Target: periplasmic mercury ion-binding protein, from Pseudomonadota.

Target sequence: MNTRLFGFAVLLSSFLFTPVAYSATQTVTLGVPDMYCEVCPITVKKSLVKVPGVSKVNVSLESKEAVVTFDDAKTNVSLLMDATKNAGYPSTVKPPRGK

Starting antibody Fv, numbered sequentially along each chain: VH: QVQLQESGPGLVKPSETLSLTCTVSGYSITSGGAWNWIRQPFGKGLEWMGYIDFSGSTKFNPSLKNRVTISRDTSKNQFSLKLSSVTAADTAVYYCARTNSYGALDYWGQGTTVTVSS VL: DIQMTQSPSSLSASVGDRVTITCRASQDINNQLNWYQQKPGKAPKLLIYYASSLQSGVPSRFSGSGSGTDYTFTISSLQPEDIATYFCQQNLGGTWTFGGGTKLEIK

Predicted complex (target, then binder):
Amino acid sequence: MNTRLFGFAVLLSSFLFTPVAYSATQTVTLGVPDMYCEVCPITVKKSLVKVPGVSKVNVSLESKEAVVTFDDAKTNVSLLMDATKNAGYPSTVKPPRGK
Amino acid sequence: QVQLQESGPGLVKPSETLSLTCTVSGYSITSGGAWNWIRQPFGKGLEWMGYIDFSGSTKFNPSLKNRVTISRDTSKNQFSLKLSSVTAADTAVYYCARTNSYGALDYWGQGTTVTVSS
Amino acid sequence: DIQMTQSPSSLSASVGDRVTITCRASQDINNQLNWYQQKPGKAPKLLIYYASSLQSGVPSRFSGSGSGTDYTFTISSLQPEDIATYFCQQNLGGTWTFGGGTKLEIK
Repeated sequence: MNTRLFGFAVLLSSFLFTPVAYSATQTVTLGVPDMYCEVCPITVKKSLVKVPGVSKVNVSLESKEAVVTFDDAKTNVSLLMDATKNAGYPSTVKPPRGK
Repeated sequence: QVQLQESGPGLVKPSETLSLTCTVSGYSITSGGAWNWIRQPFGKGLEWMGYIDFSGSTKFNPSLKNRVTISRDTSKNQFSLKLSSVTAADTAVYYCARTNSYGALDYWGQGTTVTVSS
Repeated sequence: DIQMTQSPSSLSASVGDRVTITCRASQDINNQLNWYQQKPGKAPKLLIYYASSLQSGVPSRFSGSGSGTDYTFTISSLQPEDIATYFCQQNLGGTWTFGGGTKLEIK
């Protein structure tokens, strides 16, 4: 009595999914209340543009603010605030405009 | 021509509040700069006490233990110092001064002597 | 606070001498250093700002140099009217501080 069973071999292949880490360009507004002089924004801007990952800095004496565009894979808001503090202009994070 | 002039009592009793006013002419205190109080004890160096800036923002020397208040009257183009709980150690010449665009003190009043004595 | 160490505390020199006064800050102050002259019984007068910029109306024999923590004030040829006490001052944010002063006398 010959009984033959056909087996199906299921090949399981695993693909290694390595998540691709993406950097994101972010913008933060820093309040810089100790800007009191017309060239104080220059010192603040210089301190921020030196931070690796910063691509744009706009500083306003009138509003006492620095608007910073940066790569979040290279830097963060804490390091930006450290940069202004070390330049003599301590800063704080402000809420985004338009909210 | 920017001019600054200190005014106020020259004699203050211990534990009372020292009050001085700086009258500014030739420049509006709201147009720019920081408007400072600096003192100098007799025969000693200069001590920065604090400022009020063109926007009304203030900053004080923390070594003065929160005894300092600086305010302004923009309608009179004046700014004022109050120093509370004075002692003999507060006897000094008091100056008002303005900053230039780089934050350096480019115009000074002639100074007023304040003596703290019972 | 940023300490400003000014040297020497006093100095005696002859007319025509080159005079040098130094200030050392306890941290980098990014050239935010100013020099003042105070004659006896008078308010301080700004001479040099931002380490090396000459204030308008100040004679060219006065100069400043330095960076970081170390700054120098120079009178190239001392004149009789330069008898005064000289102060450095840092105006980095936070608490502004003055050096202890240098009393300059003519021999």

All structures and binding effects here, however plausible, were predicted rather than measured.

## Variant 1

Light-chain glutamine 32, which grazed the target's Thr43 and Tyr89, was mutated to phenylalanine. Predicted affinity fell sharply, and the starting design remained the template. The variant could not be placed reliably on the target. A wholly nonpolar side chain may be a poor partner for those hydroxyl-bearing residues.

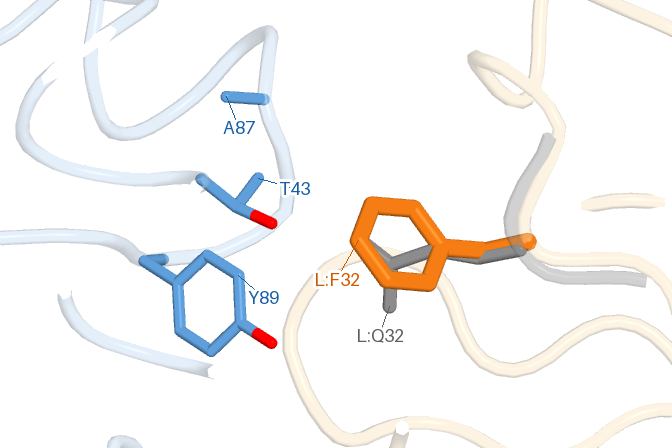
Light-chain glutamine 32 (gray) to phenylalanine (orange), overlaid on the template's pose, with target Thr43, Ala87 and Tyr89 in blue. The close-ups each come from a single predicted structure, whose polar contacts are dashed; a bond that most other predictions lack is treated as absent in the text.

## Variant 2

Two light-chain mutations came together: asparagine 91 to arginine and glycine 93 to asparagine. Asn91 had hydrogen-bonded to target Tyr36, and Gly93 to target Gly88, backbone to backbone. The pair brought a large predicted loss and was dropped. No dependable complex emerged. Either larger side chain could have crowded this closely fitted CDR-L3 loop.

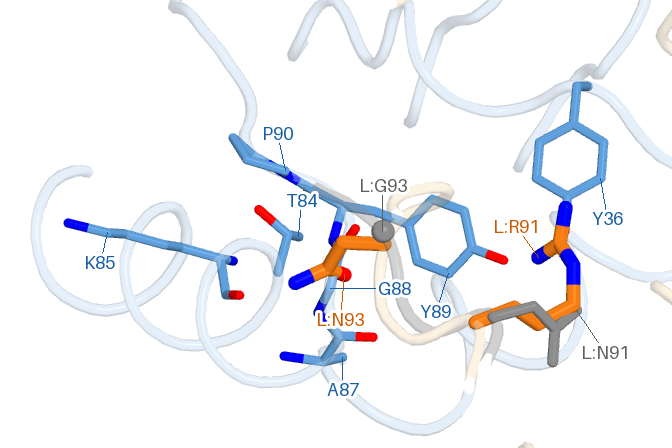
Light-chain asparagine 91 to arginine and glycine 93 to asparagine, overlaid on the template's pose near target Tyr36, Gly88 and Tyr89.

## Variant 3

Heavy-chain glycine 32, in CDR-H1 and without a lasting target contact, was mutated to arginine. Predicted affinity rose, and this became the template. Arg32 formed a salt bridge with target Glu38 and lay against Leu61. Its long, positively charged side chain probably reached an acidic patch that glycine had left unused.

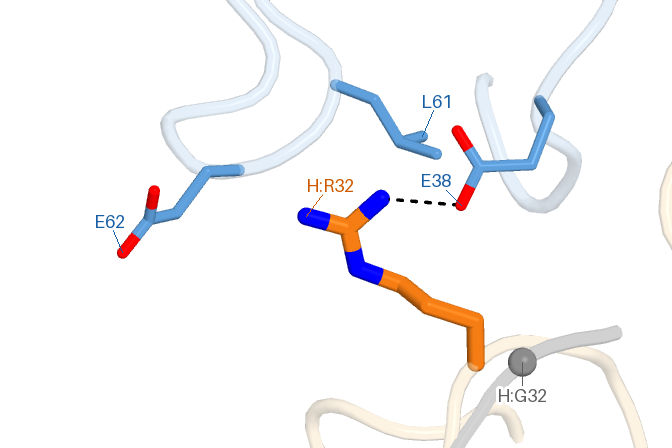
Heavy-chain glycine 32 to arginine, with target Glu38, Leu61 and Glu62.

## Variant 4

Light-chain tryptophan 96, which rested against target Tyr36, was changed to tyrosine. A predicted loss followed, so Trp96 stayed. The new ring still met Tyr36, but surrounding contacts shifted. Heavy-chain Thr99 met Tyr36 in place of Ala34, and Arg32 gained a salt bridge to target Glu62, while light-chain hydrogen bonds to the target backbone at Asn86 and Gly88 disappeared. The added hydroxyl may have fitted poorly here.

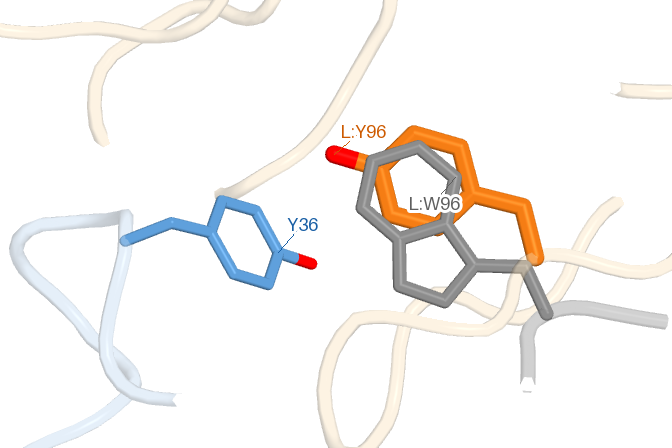
Light-chain tryptophan 96 to tyrosine, beside target Tyr36.

## Variant 5

In CDR-H3, heavy-chain serine 101 was mutated to proline. The serine had leaned on target Glu38 and made backbone hydrogen bonds with Glu38 and Val39. The result was a predicted gain, and the mutation was kept. Pro101 retained the Glu38 contacts, though the Val39 bond was absent in this model. The contacts did not explain the gain; proline may have stiffened the loop in a suitable shape.

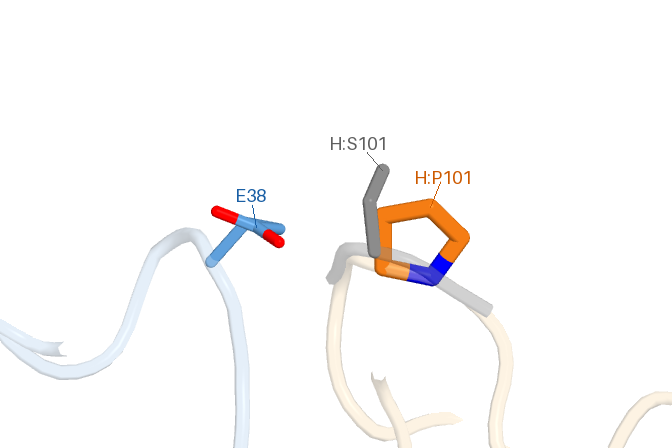
Heavy-chain serine 101 to proline, beside target Glu38.

## Variant 6

Heavy-chain arginine 32 was mutated to proline. In the current template, the arginine paired with target Glu38 and Glu62 and touched Leu61. Predicted affinity fell, and Arg32 was retained. Proline only brushed Glu38, presumably lacking both the reach and the charge to engage this patch.

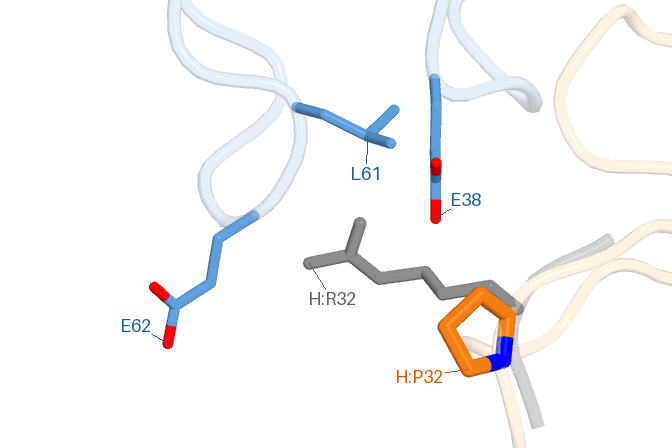
Heavy-chain arginine 32 to proline, with target Glu38, Leu61 and Glu62.

## Variant 7

Light-chain leucine 92, lying across target Gly88 and Tyr89, was changed to threonine. This gave a predicted loss and left the template unchanged. Thr92 still met Tyr89 but no longer Gly88, suggesting that the shorter, more polar side chain covered this target loop less well.

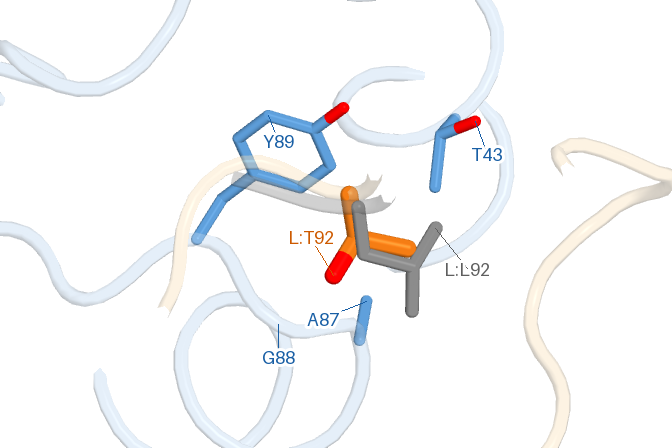
Light-chain leucine 92 to threonine, with target Ala87, Gly88 and Tyr89.

## Variant 8

This variant combined light-chain glutamine 32 to tyrosine with light-chain tryptophan 96 to phenylalanine. Gln32 by now hydrogen-bonded to target Thr43 and Tyr89, while Trp96 sat against Tyr36. Predicted affinity rose, and both mutations entered the template.

Tyr32 pressed against target Thr43 and hydrogen-bonded to it and to the Val39 backbone; Phe96 kept the Tyr36 contact. Light-chain Asn30 switched its hydrogen bond from target Thr43 to the backbone of Ala87, a residue that light-chain Leu92 now also touched. Heavy-chain Arg32 lost its bridge to Glu38, and light-chain Gln27 its bond to Asn86. Tyrosine's hydroxyl could explain the contrast with phenylalanine in variant 1, although neither mutation was tested alone.

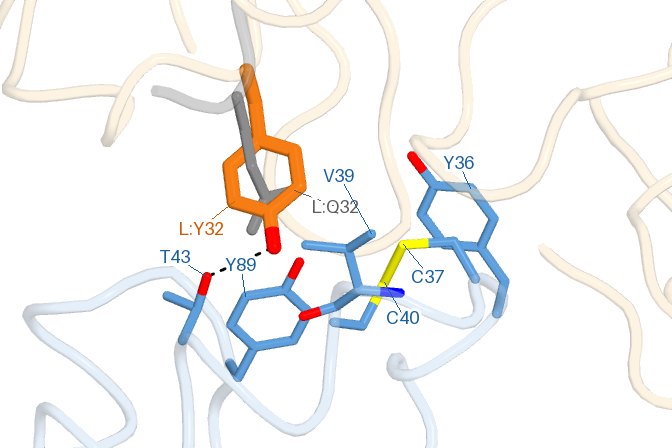
Light-chain glutamine 32 to tyrosine, with target Val39, Thr43 and Tyr89.

## Variant 9

The light-chain mutations were tyrosine 50 to phenylalanine and leucine 92 to tyrosine. Tyr50 had no persistent target contact, whereas Leu92 spanned target Ala87, Gly88 and Tyr89. Predicted affinity fell steeply, and the variant was set aside.

Phe50 stayed out of contact. Tyr92 touched Ala87 and bonded to its backbone, but left Gly88 and Tyr89, and light-chain Asn30 lost its own Ala87 bond. Heavy-chain Phe54 gained contacts with target Tyr36 and Lys64. A poor fit of the bulky ring at position 92 seemed the likelier cause.

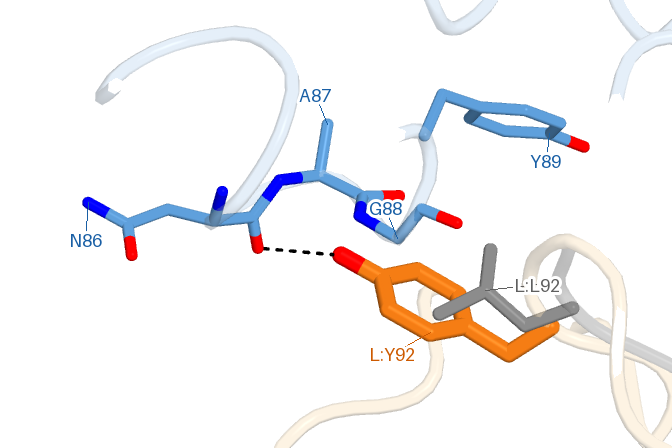
Light-chain leucine 92 to tyrosine, with target Asn86 through Tyr89.

## Variant 10

Heavy-chain aspartate 53 was mutated to serine, and light-chain asparagine 30 to leucine. Asp53 had formed a salt bridge with target Lys64, and Asn30 a hydrogen bond with the Ala87 backbone. The predicted loss was large, and neither was kept.

Heavy-chain Ser53 and Ser57 now hydrogen-bonded to Lys64, and Thr99 touched target Tyr36. Light-chain Leu30 lay against Ala87 without bonding. Neutral hydroxyls probably replaced the charge pair poorly, and leucine's side chain cannot donate a hydrogen bond, but the two effects were not separable.

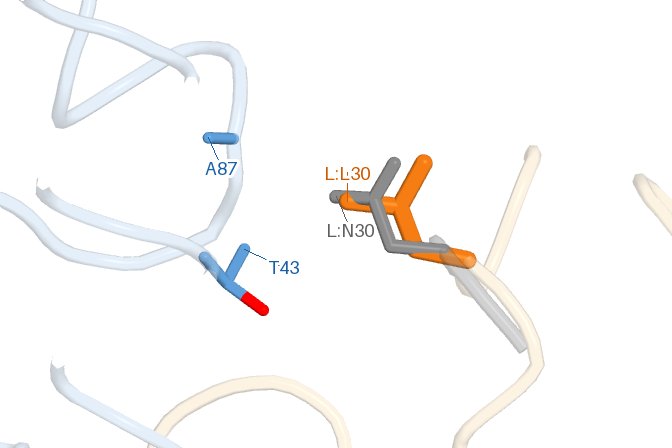
Light-chain asparagine 30 to leucine, with target Thr43 and Ala87.

## Variant 11

Heavy-chain tyrosine 102 to lysine was paired with light-chain glycine 93 to tyrosine. Tyr102 had covered target Val39, while Gly93 skimmed Asp34, Tyr36, Gly88 and Tyr89. Predicted affinity fell far below that of the template, which stood. The binding geometry was too uncertain to read. Losing the ring over Val39, adding bulk at the glycine, or both could have been responsible.

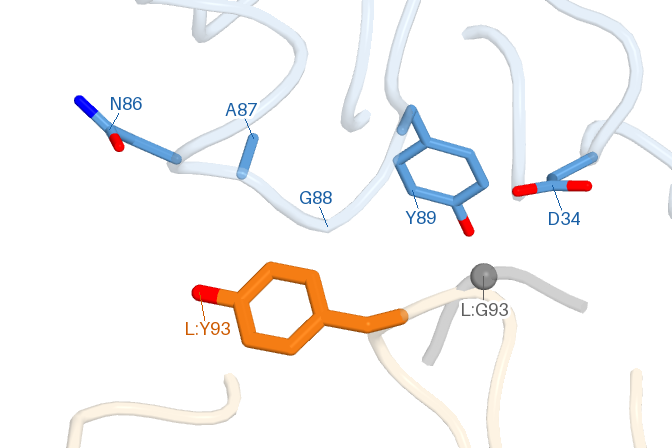
Light-chain glycine 93 to tyrosine, with target Asp34, Gly88 and Tyr89.

## Variant 12

Heavy-chain tyrosine 51 and light-chain tyrosine 32 were each mutated to histidine. The former had contacted target Tyr36, the latter Thr43 and the Val39 backbone. Both tyrosines were retained after a predicted loss.

His51 still met Tyr36, but His32 kept only the Thr43 hydrogen bond, and light-chain Asn30 lost its Ala87 bond. Heavy-chain Arg32 regained the Glu38 bridge, and Phe54 touched Tyr36. The smaller ring at light-chain 32 may have fallen short of Val39, though His51 could also have contributed.

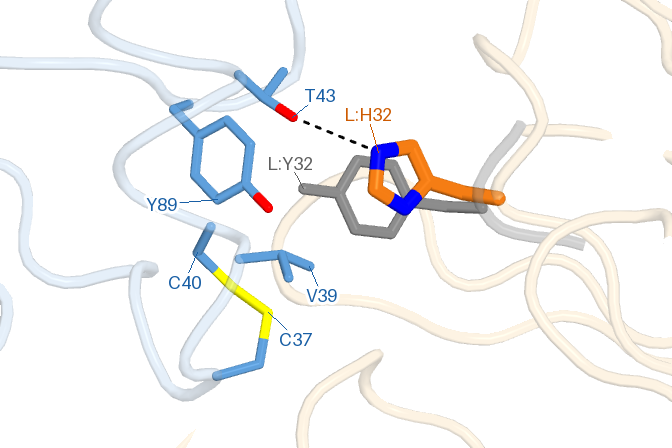
Light-chain tyrosine 32 to histidine, with target Val39, Thr43 and Tyr89.

## Variant 13

Light-chain glutamine 27 was changed to arginine, along with light-chain tyrosine 50 to phenylalanine. Neither old residue consistently touched the target in this template. The pair produced a predicted gain and was carried forward.

Arg27 hydrogen-bonded to the backbone of target Asn86, Phe50 made no lasting contact, and light-chain Leu92 slipped off Ala87. Arginine's reach offered a plausible explanation, though it was not isolated. Phe50 was evidently tolerable here, which pointed further toward Tyr92 as the problem in variant 9.

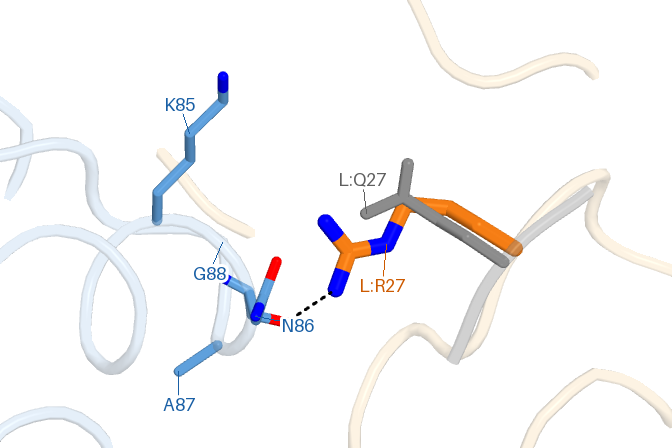
Light-chain glutamine 27 to arginine, with target Lys85 through Gly88.

## Variant 14

Heavy-chain arginine 32, now bridging to target Glu62 and lying along Glu38 and Leu61, was mutated to aspartate. A large predicted loss kept arginine in the template. No trustworthy pose was found, but repulsion between the new carboxylate and the target's glutamates was a likely reason.

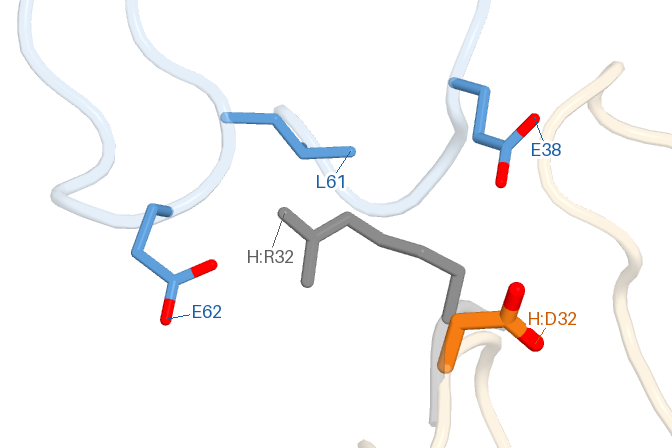
Heavy-chain arginine 32 to aspartate, overlaid on the template's pose near target Glu38, Leu61 and Glu62.

## Variant 15

Light-chain glycine 93, in glancing contact with target Asp34, Tyr36, Gly88 and Tyr89, was mutated to glutamate. Predicted affinity fell heavily, and the glycine stayed. The variant had no well-defined placement. Glutamate may have been too large for the space, with its charge near Asp34 an added cost.

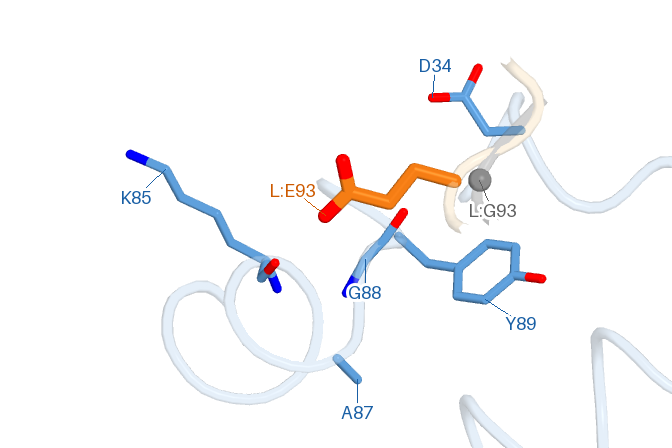
Light-chain glycine 93 to glutamate, overlaid on the template's pose near target Asp34, Gly88 and Tyr89.

## Variant 16

Light-chain glycine 93, with the same faint contacts, was changed to aspartate. Again the predicted loss was large, and the template held. The complex could not be modelled reliably. Shortening the acid offered no rescue, suggesting that this position needed glycine's small size or backbone flexibility.

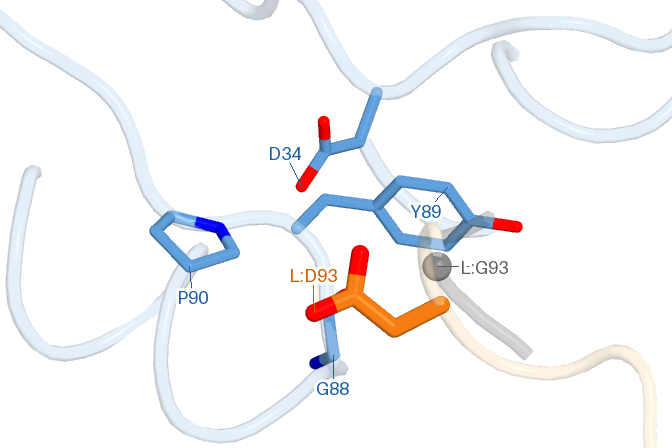
Light-chain glycine 93 to aspartate, overlaid on the template's pose near target Asp34, Gly88 and Tyr89.

## Final design and what the predictions favored

Variant 13 was the best overall, with a large predicted gain over the start. It carried heavy-chain Arg32 and Pro101 and light-chain Arg27, Tyr32, Phe50 and Phe96.

Final sequence: VH: QVQLQESGPGLVKPSETLSLTCTVSGYSITSRGAWNWIRQPFGKGLEWMGYIDFSGSTKFNPSLKNRVTISRDTSKNQFSLKLSSVTAADTAVYYCARTNPYGALDYWGQGTTVTVSS VL: DIQMTQSPSSLSASVGDRVTITCRASRDINNYLNWYQQKPGKAPKLLIYFASSLQSGVPSRFSGSGSGTDYTFTISSLQPEDIATYFCQQNLGGTFTFGGGTKLEIK

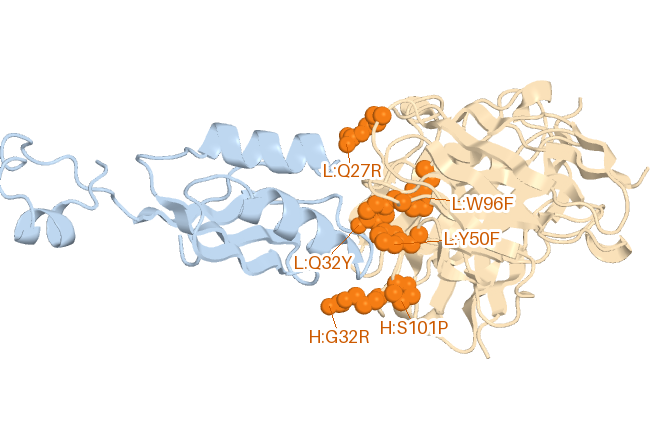
The final complex, with the target pale blue, the binder pale orange and side chains that differ from the start as orange spheres.

The predictions favored complementary heavy-chain charges: Arg32 by target Glu38 and Glu62, Asp53 opposite Lys64, and Lys59 opposite Asp34. Target Tyr36 was surrounded by heavy-chain Ala34 and Tyr51 and light-chain Phe96, with hydrogen bonding from light-chain Asn91. Heavy-chain Pro101 followed the target backbone at Glu38 and Val39, while the rings of heavy-chain Tyr102 and Phe54 covered Val39 and Leu61.

On the light-chain side, the favored design had hydrogen-bond donors at 27 and 30 for the target's Asn86 and Ala87 backbone, a hydroxyl-bearing ring at 32 for Val39 and Thr43, leucine at 92 over Gly88 and Tyr89, and glycine at 93. Several of these preferences rested only on paired mutations or modelled contacts. The clearest things to avoid, each a predicted loss on its own, were aspartate or proline at heavy-chain 32 and, at light-chain positions, phenylalanine at 32, threonine at 92, tyrosine at 96 and either acid at 93.